The starting design was a 126-residue nanobody set against a VRR-NUC domain-containing protein.

Target sequence: MQKITERYIEEQLVKTVKAHQGLCLKLNSISLTGLPDRLVLLPGGKCAFVEVKRPGEKLRPIQVKRIKQLMQLGFLCYMLDDLTQIVPIIEEVTSSGV

Starting nanobody: EVQLVESGGGLVQPGGSLRLSCAASGRTSSIYTMAWFRQAPGQEREFVAGINLIIDDTLYADSVRGRFTNSRDNSKNTLYLQMNSLRAEDTAVYYCAASSRPGLAIRPDPGYYDYWGQGTLVTVSS

Folding the sequences together gives this model.
């Protein structure tokens, strides 16, 4: 059985976000390390940070620190390591702020 | 499927201590968040304490902060609730709950949790 890669999961996230009329932006920051891979933007001003990992891979300590900082600011954060979680994440983000 | 079994409830005097256990079994690798809720007679179920298993973050209800501590034993898939300085108002059925949703924040909303134990009774009385 062929293993699912981080890249494949990330590609499916991007595709699914686009299908839901959203933008899935790659985050690259020289000034701040450990940011999640993606900023997901959805209709209604909804957003979330998503760190993509291959199944079984753990978050690095700097990534955990950054996620805690983002959540303290009130942002939704996710770790995505399973294709079946993509639609549930999008649905939760879309319904946030109710 | 995930099954949760609470234990450790009982009768204790005010000011006393008690430790609850929640043993998780089944497809536990899919669980991101575990929490304790409690329900006194005639009251709605209320959040007590929670832990996100991915980032090891914790959250406590204001009414228990400083008195209750979550901890866990990853080798045994067990969540503990250490309850110190118990008061009469802590009397309730305590439920263990778990969620497979991928959010990293600990949610105090009971509707976020997919799996529930049957509960263990804690009575604080002189």
């Amino acid at each position: 059985m062929q293993k699912i890669t981080e890249r494949y999961i990330e590609e499916q996230l991007v595709k699914t976000v686009k299908a839901h009329q959203g933008l899935c932006l790659k985050l690259n920051s020289i000034s701040l390390t450990g940011l999640p891979d993606r900023l997901v933007l959805l209709p209604g001003g909804k957003c979330a940070f998503v760190e993509v990992k291959r199944p079984g891979e753990k978050l690095r300590p700097i990534q955990v620190k950054r996620i805690k900082q983002l959540m303290q600011l009130g942002f939704l954060c996710y770790m995505l390591d399973d294709l079946t979680q993509i639609v549930p994440i999008i649905e939760e983000v879309t319904s946030s702020g109710v | 499927e995930v099954q949760l079994v609470e234990s450790g409830g009982g009768l204790v005097q005010p000011g006393g201590s008690l430790r609850l256990s929640c043993a998780a079994s089944g497809r536990t690798s899919s669980i991101y968040t575990m929490a304790w809720f409690r329900q006194a007679p005639g009251q709605e179920r209320e959040f007590v304490a929670g832990i996100n298993l991915i980032i090891d973050d914790t959250l406590y209800a204001d009414s228990v902060r400083g008195r209750f501590t979550n901890s866990r034993d990853n080798s045994k898939n067990t969540l503990y609730l250490q309850m110190n300085s118990l008061r009469a108002e802590d009397t309730a059925v305590y439920y263990c709950a778990a969620s497979s949703r991928p959010g990293l924040a600990i949610r105090p909303d009971p509707g976020y949790y997919d799996y529930w134990g049957q509960g263990t009774l804690v009575t604080v009385s002189s």

Residues are numbered sequentially along each chain, not by an antibody scheme. All structures and binding outcomes here were computed, and none was checked by experiment.

The binder's CDR3 lay along a short target strand, C77 to M79. Its L104 made a backbone hydrogen bond with C77 and rested against that strand and the helix residues I67 and M71, while P102 met the target's Y78, Q85 and I89. In CDR2, I54, I55 and D57 covered the target's L59, M79, V64 and K68. The binder's Y32 hydrogen-bonded to target D81, and its R107 formed a salt bridge with target E92. Each mutant was built from, and compared with, the best design so far, called the working design.

## Mutant 1: N52R

The binder's N52, in CDR2, had no lasting contact with the target. N52R seemed to diminish predicted affinity sharply. The mutant could not be placed reliably on the target, so contacts offered no explanation, and the edit was dropped.

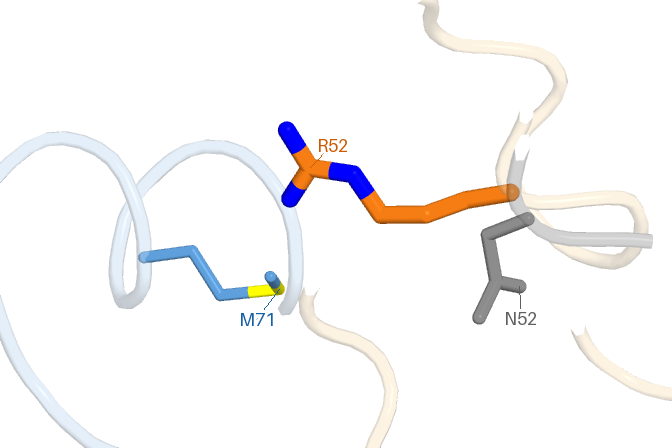
N52R near target M71, with the old side chain gray, the new one orange and target residues blue. Only one of the repeated predictions is pictured each time, with dashes for its possible hydrogen bonds; the text follows the consensus of the predictions, so the two can differ.

## Mutant 2: I55P

I55, also in CDR2, leaned on V64 and K68 of a target helix. After I55P, the modelled interface was plausibly much less stable. Proline made a backbone hydrogen bond to K68 but lost the side-chain packing. Its short ring probably could not reach the helix as isoleucine did, and may have constrained the loop.

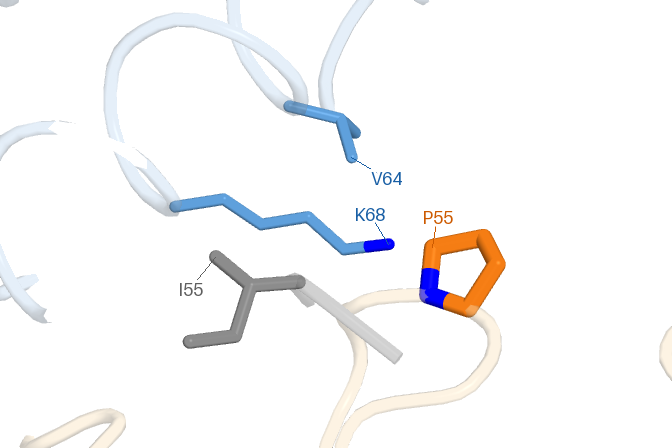
I55P with target V64 and K68, the old binder laid onto the new pose.

## Mutant 3: I55W

The same isoleucine, against target V64 and K68, next became tryptophan. This binder was predicted to be far looser than the working design. W55 extended to target I67 and M71, and the binder's S30 and R101 gained polar contacts with D81 and E92, but its D57 came away from K68. The large ring may have shifted the fit, and the added contacts did not compensate. I55 stayed.

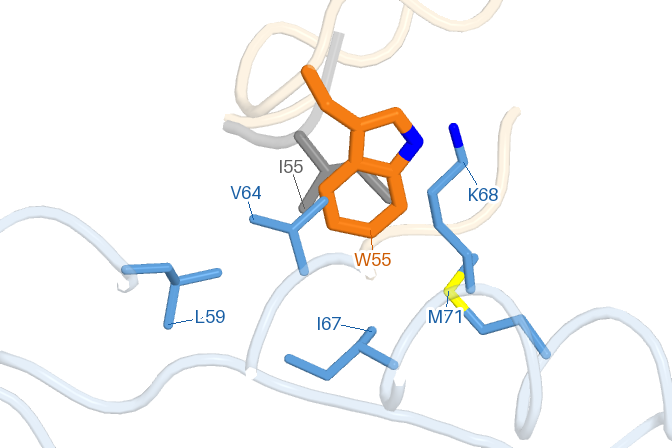
I55W among target L59, V64, I67, K68 and M71.

## Mutant 4: N52R+I54R+P102L+G103A

In CDR2, N52 was out of steady contact and I54 touched target L59 and M79. In CDR3, P102 lay on Y78, Q85 and I89, and G103 grazed C77 and Y78. According to the model, N52R+I54R+P102L+G103A likely enhanced binding, and it became the working design.

R52 brushed target K68 and M71, while R54 kept M79 and formed a salt bridge with D81. L102 additionally reached P88, A103 settled against Y78, and both hydrogen-bonded to E92 through their backbones. Proline lacks an amide hydrogen, so replacing it plausibly enabled the bond from position 102. The binder's D57 gained a salt bridge with K68, although the Y32–D81, I55–K68 and R107–E92 contacts disappeared. No single edit could be credited, but N52R, so damaging alone, was tolerated in this company.

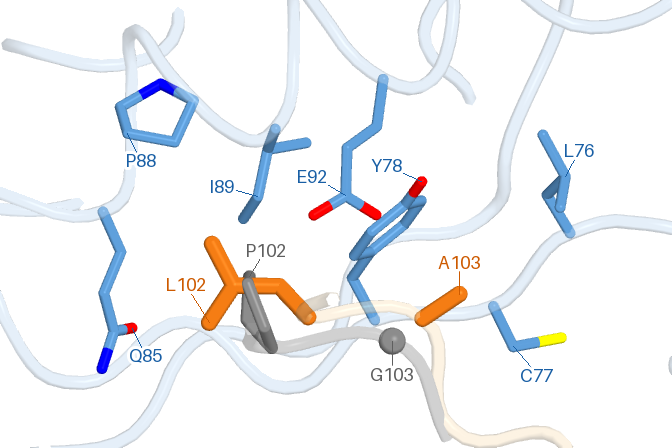
P102L+G103A with target Y78, Q85, P88, I89 and E92.

## Mutant 5: Y32F

Y32, in CDR1, now only skimmed target Q85. The predicted effect of Y32F on binding was neutral. Phenylalanine made no persistent contact, suggesting that the tyrosine hydroxyl contributed little at this stage. Tyrosine was retained.

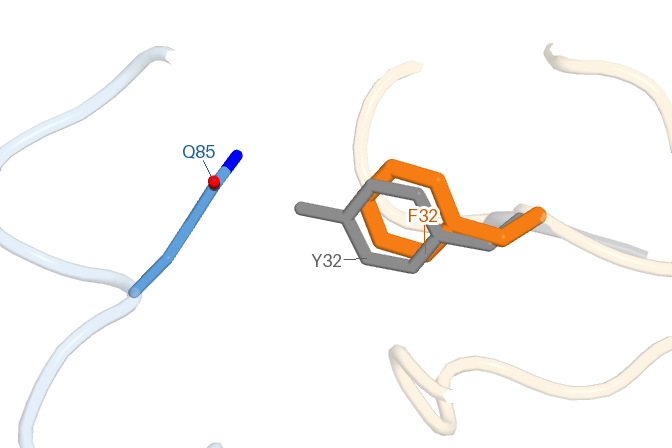
Y32F near target Q85.

## Mutant 6: L104Y

The binder's L104 sat among target I67, M71, C77, Y78 and M79. Were the binder to take on L104Y, the expected result would be a large loss of binding. Tyrosine preserved the backbone bond to C77 and touched I67 and M71, but no longer nestled against the strand. Its rigid, polar-tipped ring probably fitted poorly between helix and strand.

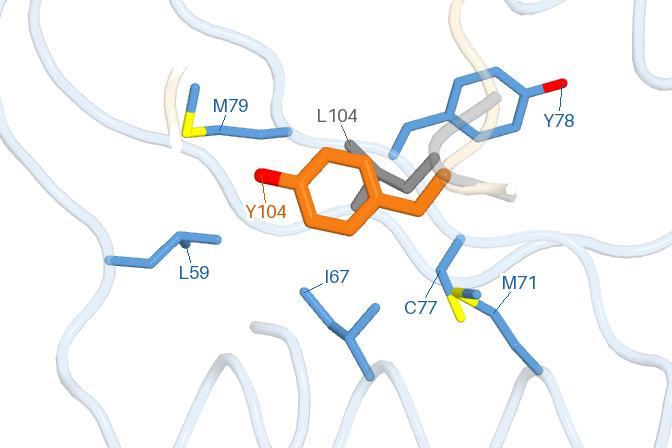
L104Y with target I67, M71, C77, Y78 and M79.

## Mutant 7: L102N

L102 covered target Y78, Q85, P88 and I89, with its backbone bonded to E92. L102N appeared to reduce predicted affinity greatly. The model found no dependable placement for the mutant, though a small polar amide would plausibly suit this mostly hydrophobic patch badly.

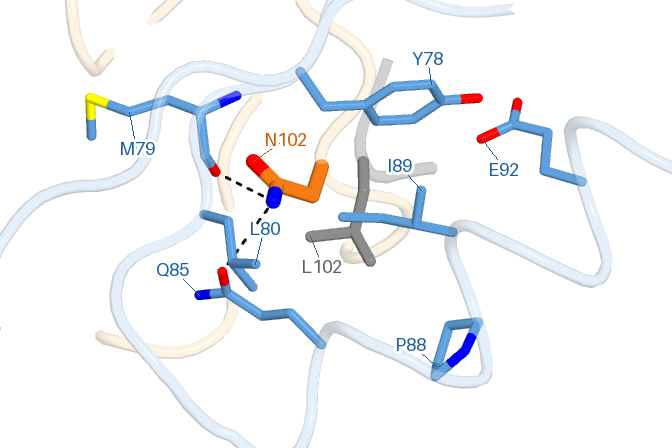
L102N near target Y78, Q85, P88, I89 and E92.

## Mutant 8: D57V

D57, in CDR2, lay against target K68 and paired with its charge. With D57V, the computed interface was plausibly far less stable. Valine still touched K68 but could not form the salt bridge, and the binder's L104 lost M71 and M79. The charge pair may therefore have helped to seat both loops. Aspartate remained.

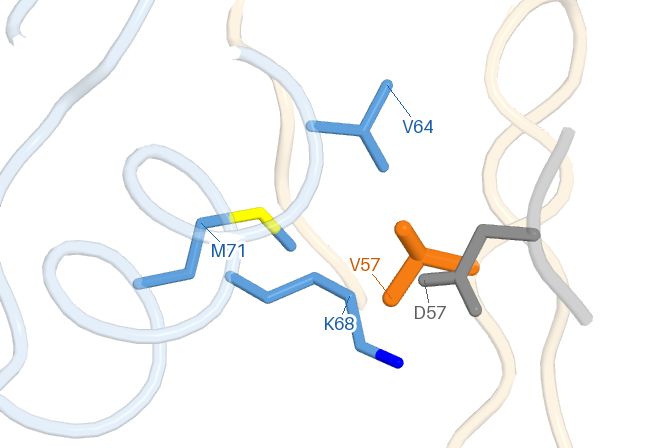
D57V with target V64, K68 and M71.

## Mutant 9: A105N

A105, in CDR3, made only glancing contact with target M71. The A105N binder was predicted to be tighter than the working design, and replaced it. Asparagine lay against M71 and L76 and hydrogen-bonded to the target backbone at F75 and C77. The binder's R52 also settled onto M71, while L104 lost M79. An amide can both donate and accept hydrogen bonds, which probably suited the exposed backbone at the start of the strand.

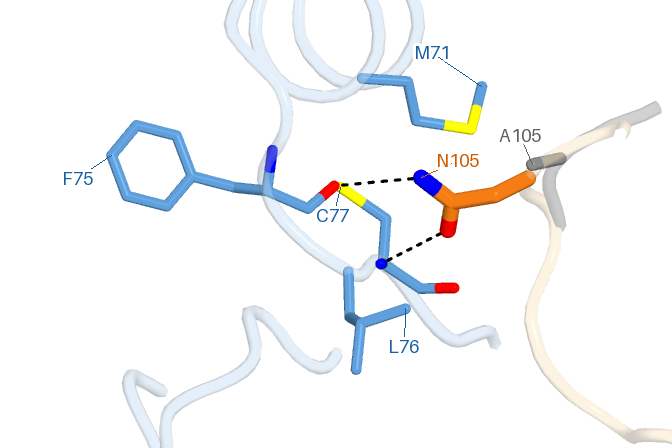
A105N with target M71, F75, L76 and C77.

## Mutant 10: L104M

L104 now contacted target I67, C77 and Y78. The model indicated that L104M likely strengthened binding, and the edit was carried forward. Methionine kept those contacts, including the backbone bond, and regained M79. Elsewhere, the binder's Y32 hydrogen-bonded to Q85 and its I55 closed against V64. A flexible, unbranched hydrophobic chain could presumably follow a recess that tyrosine had fitted poorly.

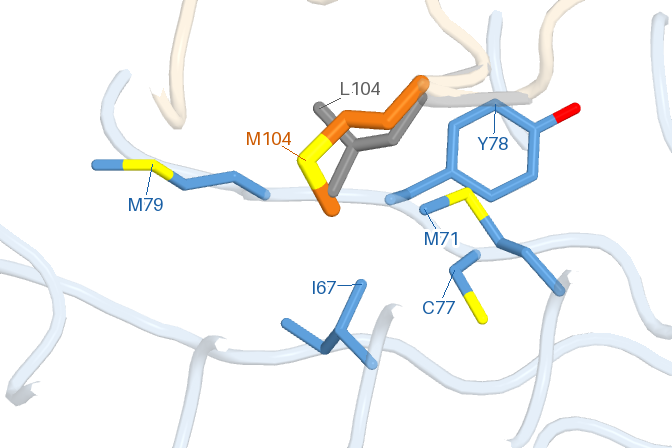
L104M with target I67, M71, C77, Y78 and M79.

## Mutant 11: R101K

The binder's R101, in CDR3, rested against target E92. R101K was computed to be neutral for binding. Lysine made the same contact, so either long, positive side chain apparently served. The working design kept arginine.

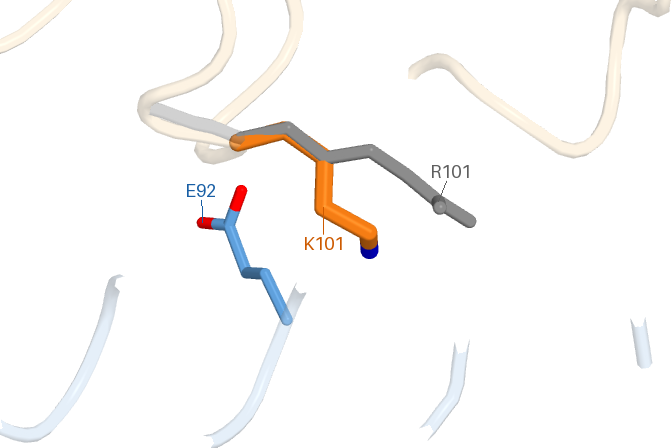
R101K beside target E92.

## Mutant 12: G111N

G111 lay further along CDR3, without regular target contact. Adopting G111N would, by prediction, bring essentially no change in binding. Asparagine also stayed clear of the target, which probably explained the indifference, and the edit was not kept.

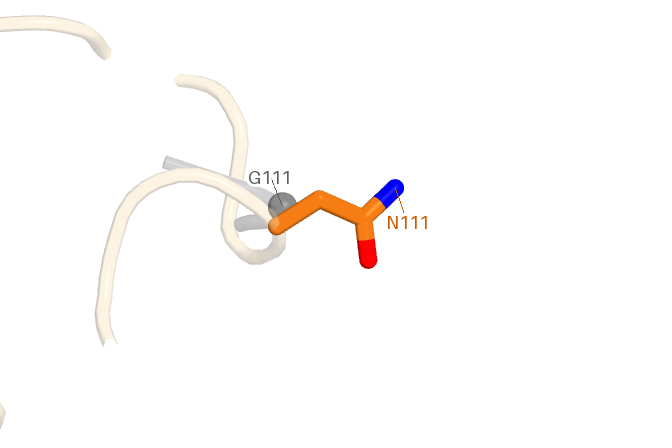
G111N, with no target residue close enough to draw.

## Mutant 13: L102R

L102, on target Y78, Q85, P88 and I89, was next changed to arginine. L102R seemed to lower predicted affinity. Arginine retained Y78, P88, I89 and the backbone bond to E92, and added a hydrogen bond to Q85 and a salt bridge with E92, while the binder's Y32 lost its bond to Q85. The long aliphatic stem probably mimicked leucine in part, but the new polar bonds may not have repaid the cost of partly burying a charge.

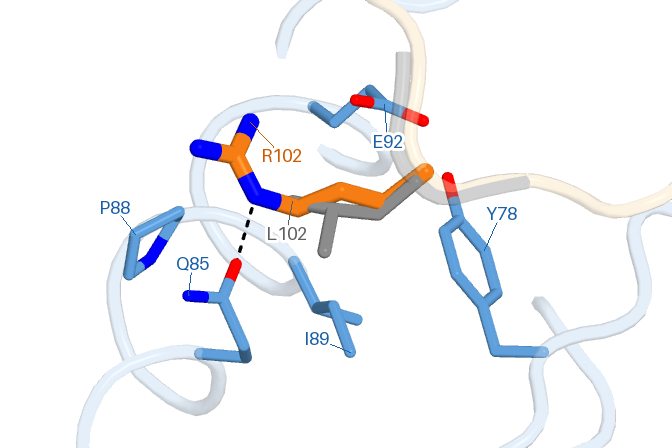
L102R with target Y78, Q85, P88, I89 and E92.

## Mutant 14: L102N

L102N was tried again in the updated working design, where leucine held the same patch around target Y78 and I89. The modelled interface was plausibly much less stable. N102 touched Y78 and hydrogen-bonded to the M79 backbone, but left Q85, P88 and I89. Binder residues 101 to 103 all lost their hold on E92. Leucine's hydrophobic reach thus appeared to anchor this stretch of CDR3, and it stayed.

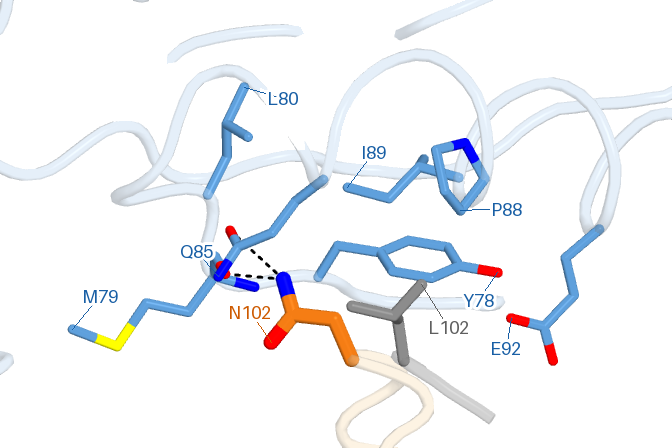
L102N with target Y78, M79, Q85, P88, I89 and E92.

## Mutant 15: I106V

I106, in CDR3, had no sustained contact with the target. The I106V binder was predicted to be tighter, and became the working design. Valine made no steady contact either, so the contacts did not explain the gain.

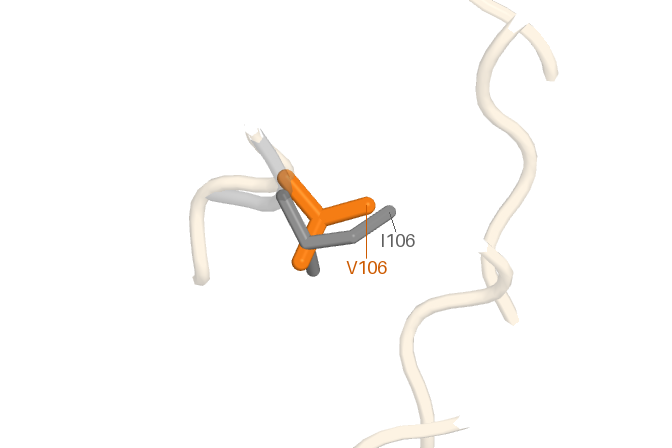
I106V, with no target residue near enough to be shown.

## Mutant 16: N105I

The binder's N105 touched target M71 and L76 and bonded to the backbone of F75 and C77. In the model, N105I likely weakened binding severely. Isoleucine kept only L76, and the Y32–Q85, R101–E92 and M104–M79 contacts also vanished. Like the original alanine, it could make no side-chain hydrogen bonds, and its branched bulk may have displaced the loop. Asparagine was retained.

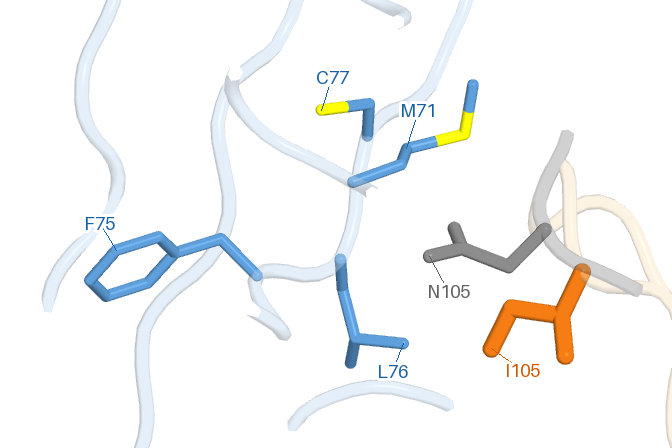
N105I with target M71, F75, L76 and C77.

## Mutant 17: R52G

R52, in CDR2, lay against target M71. R52G was computed to be unfavorable for binding and was discarded. Glycine lost that contact, and the salt bridge between binder D57 and target K68 broke. Arginine probably supported D57 in this setting, although it had failed as a lone edit to the starting design.

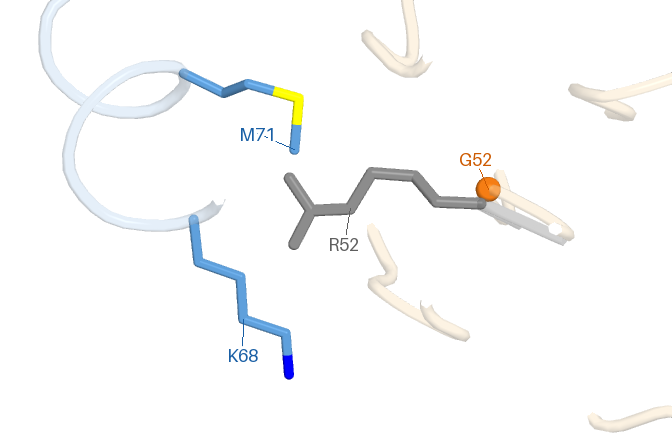
R52G near target K68 and M71.

## The final design

The best design overall was mutant 15, carrying N52R+I54R+P102L+G103A+L104M+A105N+I106V. It was predicted to bind far better than the starting design, with a confidently modelled interface.

Final nanobody: EVQLVESGGGLVQPGGSLRLSCAASGRTSSIYTMAWFRQAPGQEREFVAGIRLRIDDTLYADSVRGRFTNSRDNSKNTLYLQMNSLRAEDTAVYYCAASSRLAMNVRPDPGYYDYWGQGTLVTVSS

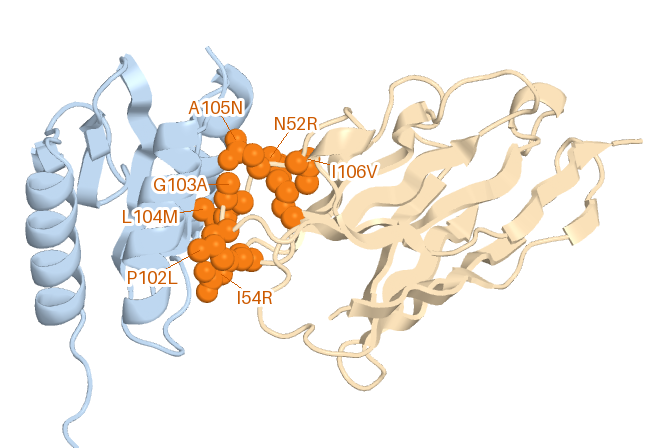
The whole final complex, with the target pale blue, the binder pale orange and side chains that differ from the start as orange spheres.

## What this target wants

The predictions favored a CDR3 fastened along the target's C77–M79 strand. Binder position 102 did best with leucine on Y78, P88 and I89, with the backbones of 102 and 103 bonded to E92. Position 104 suited a flexible hydrophobic chain, preferably methionine, between I67 and the strand. Position 105 favored asparagine, able to bond to the backbone of F75 and C77.

In CDR2, the predictions favored isoleucine at 55 against V64 and K68, and aspartate at 57 paired with K68. R54, paired with D81, and A103 were never tested separately, and R52 helped only once other edits were present. V106 was preferred for reasons the contacts did not reveal, while positions 32, 101 and 111 tolerated the substitutions tried.

The predictions argued against large aromatic rings at 55 and 104, proline at 55, polar or charged side chains at 102, and branched hydrophobic replacements at 57 and 105. Extra contacts alone did not ensure better predicted binding when a side chain's shape or polarity mismatched the surface.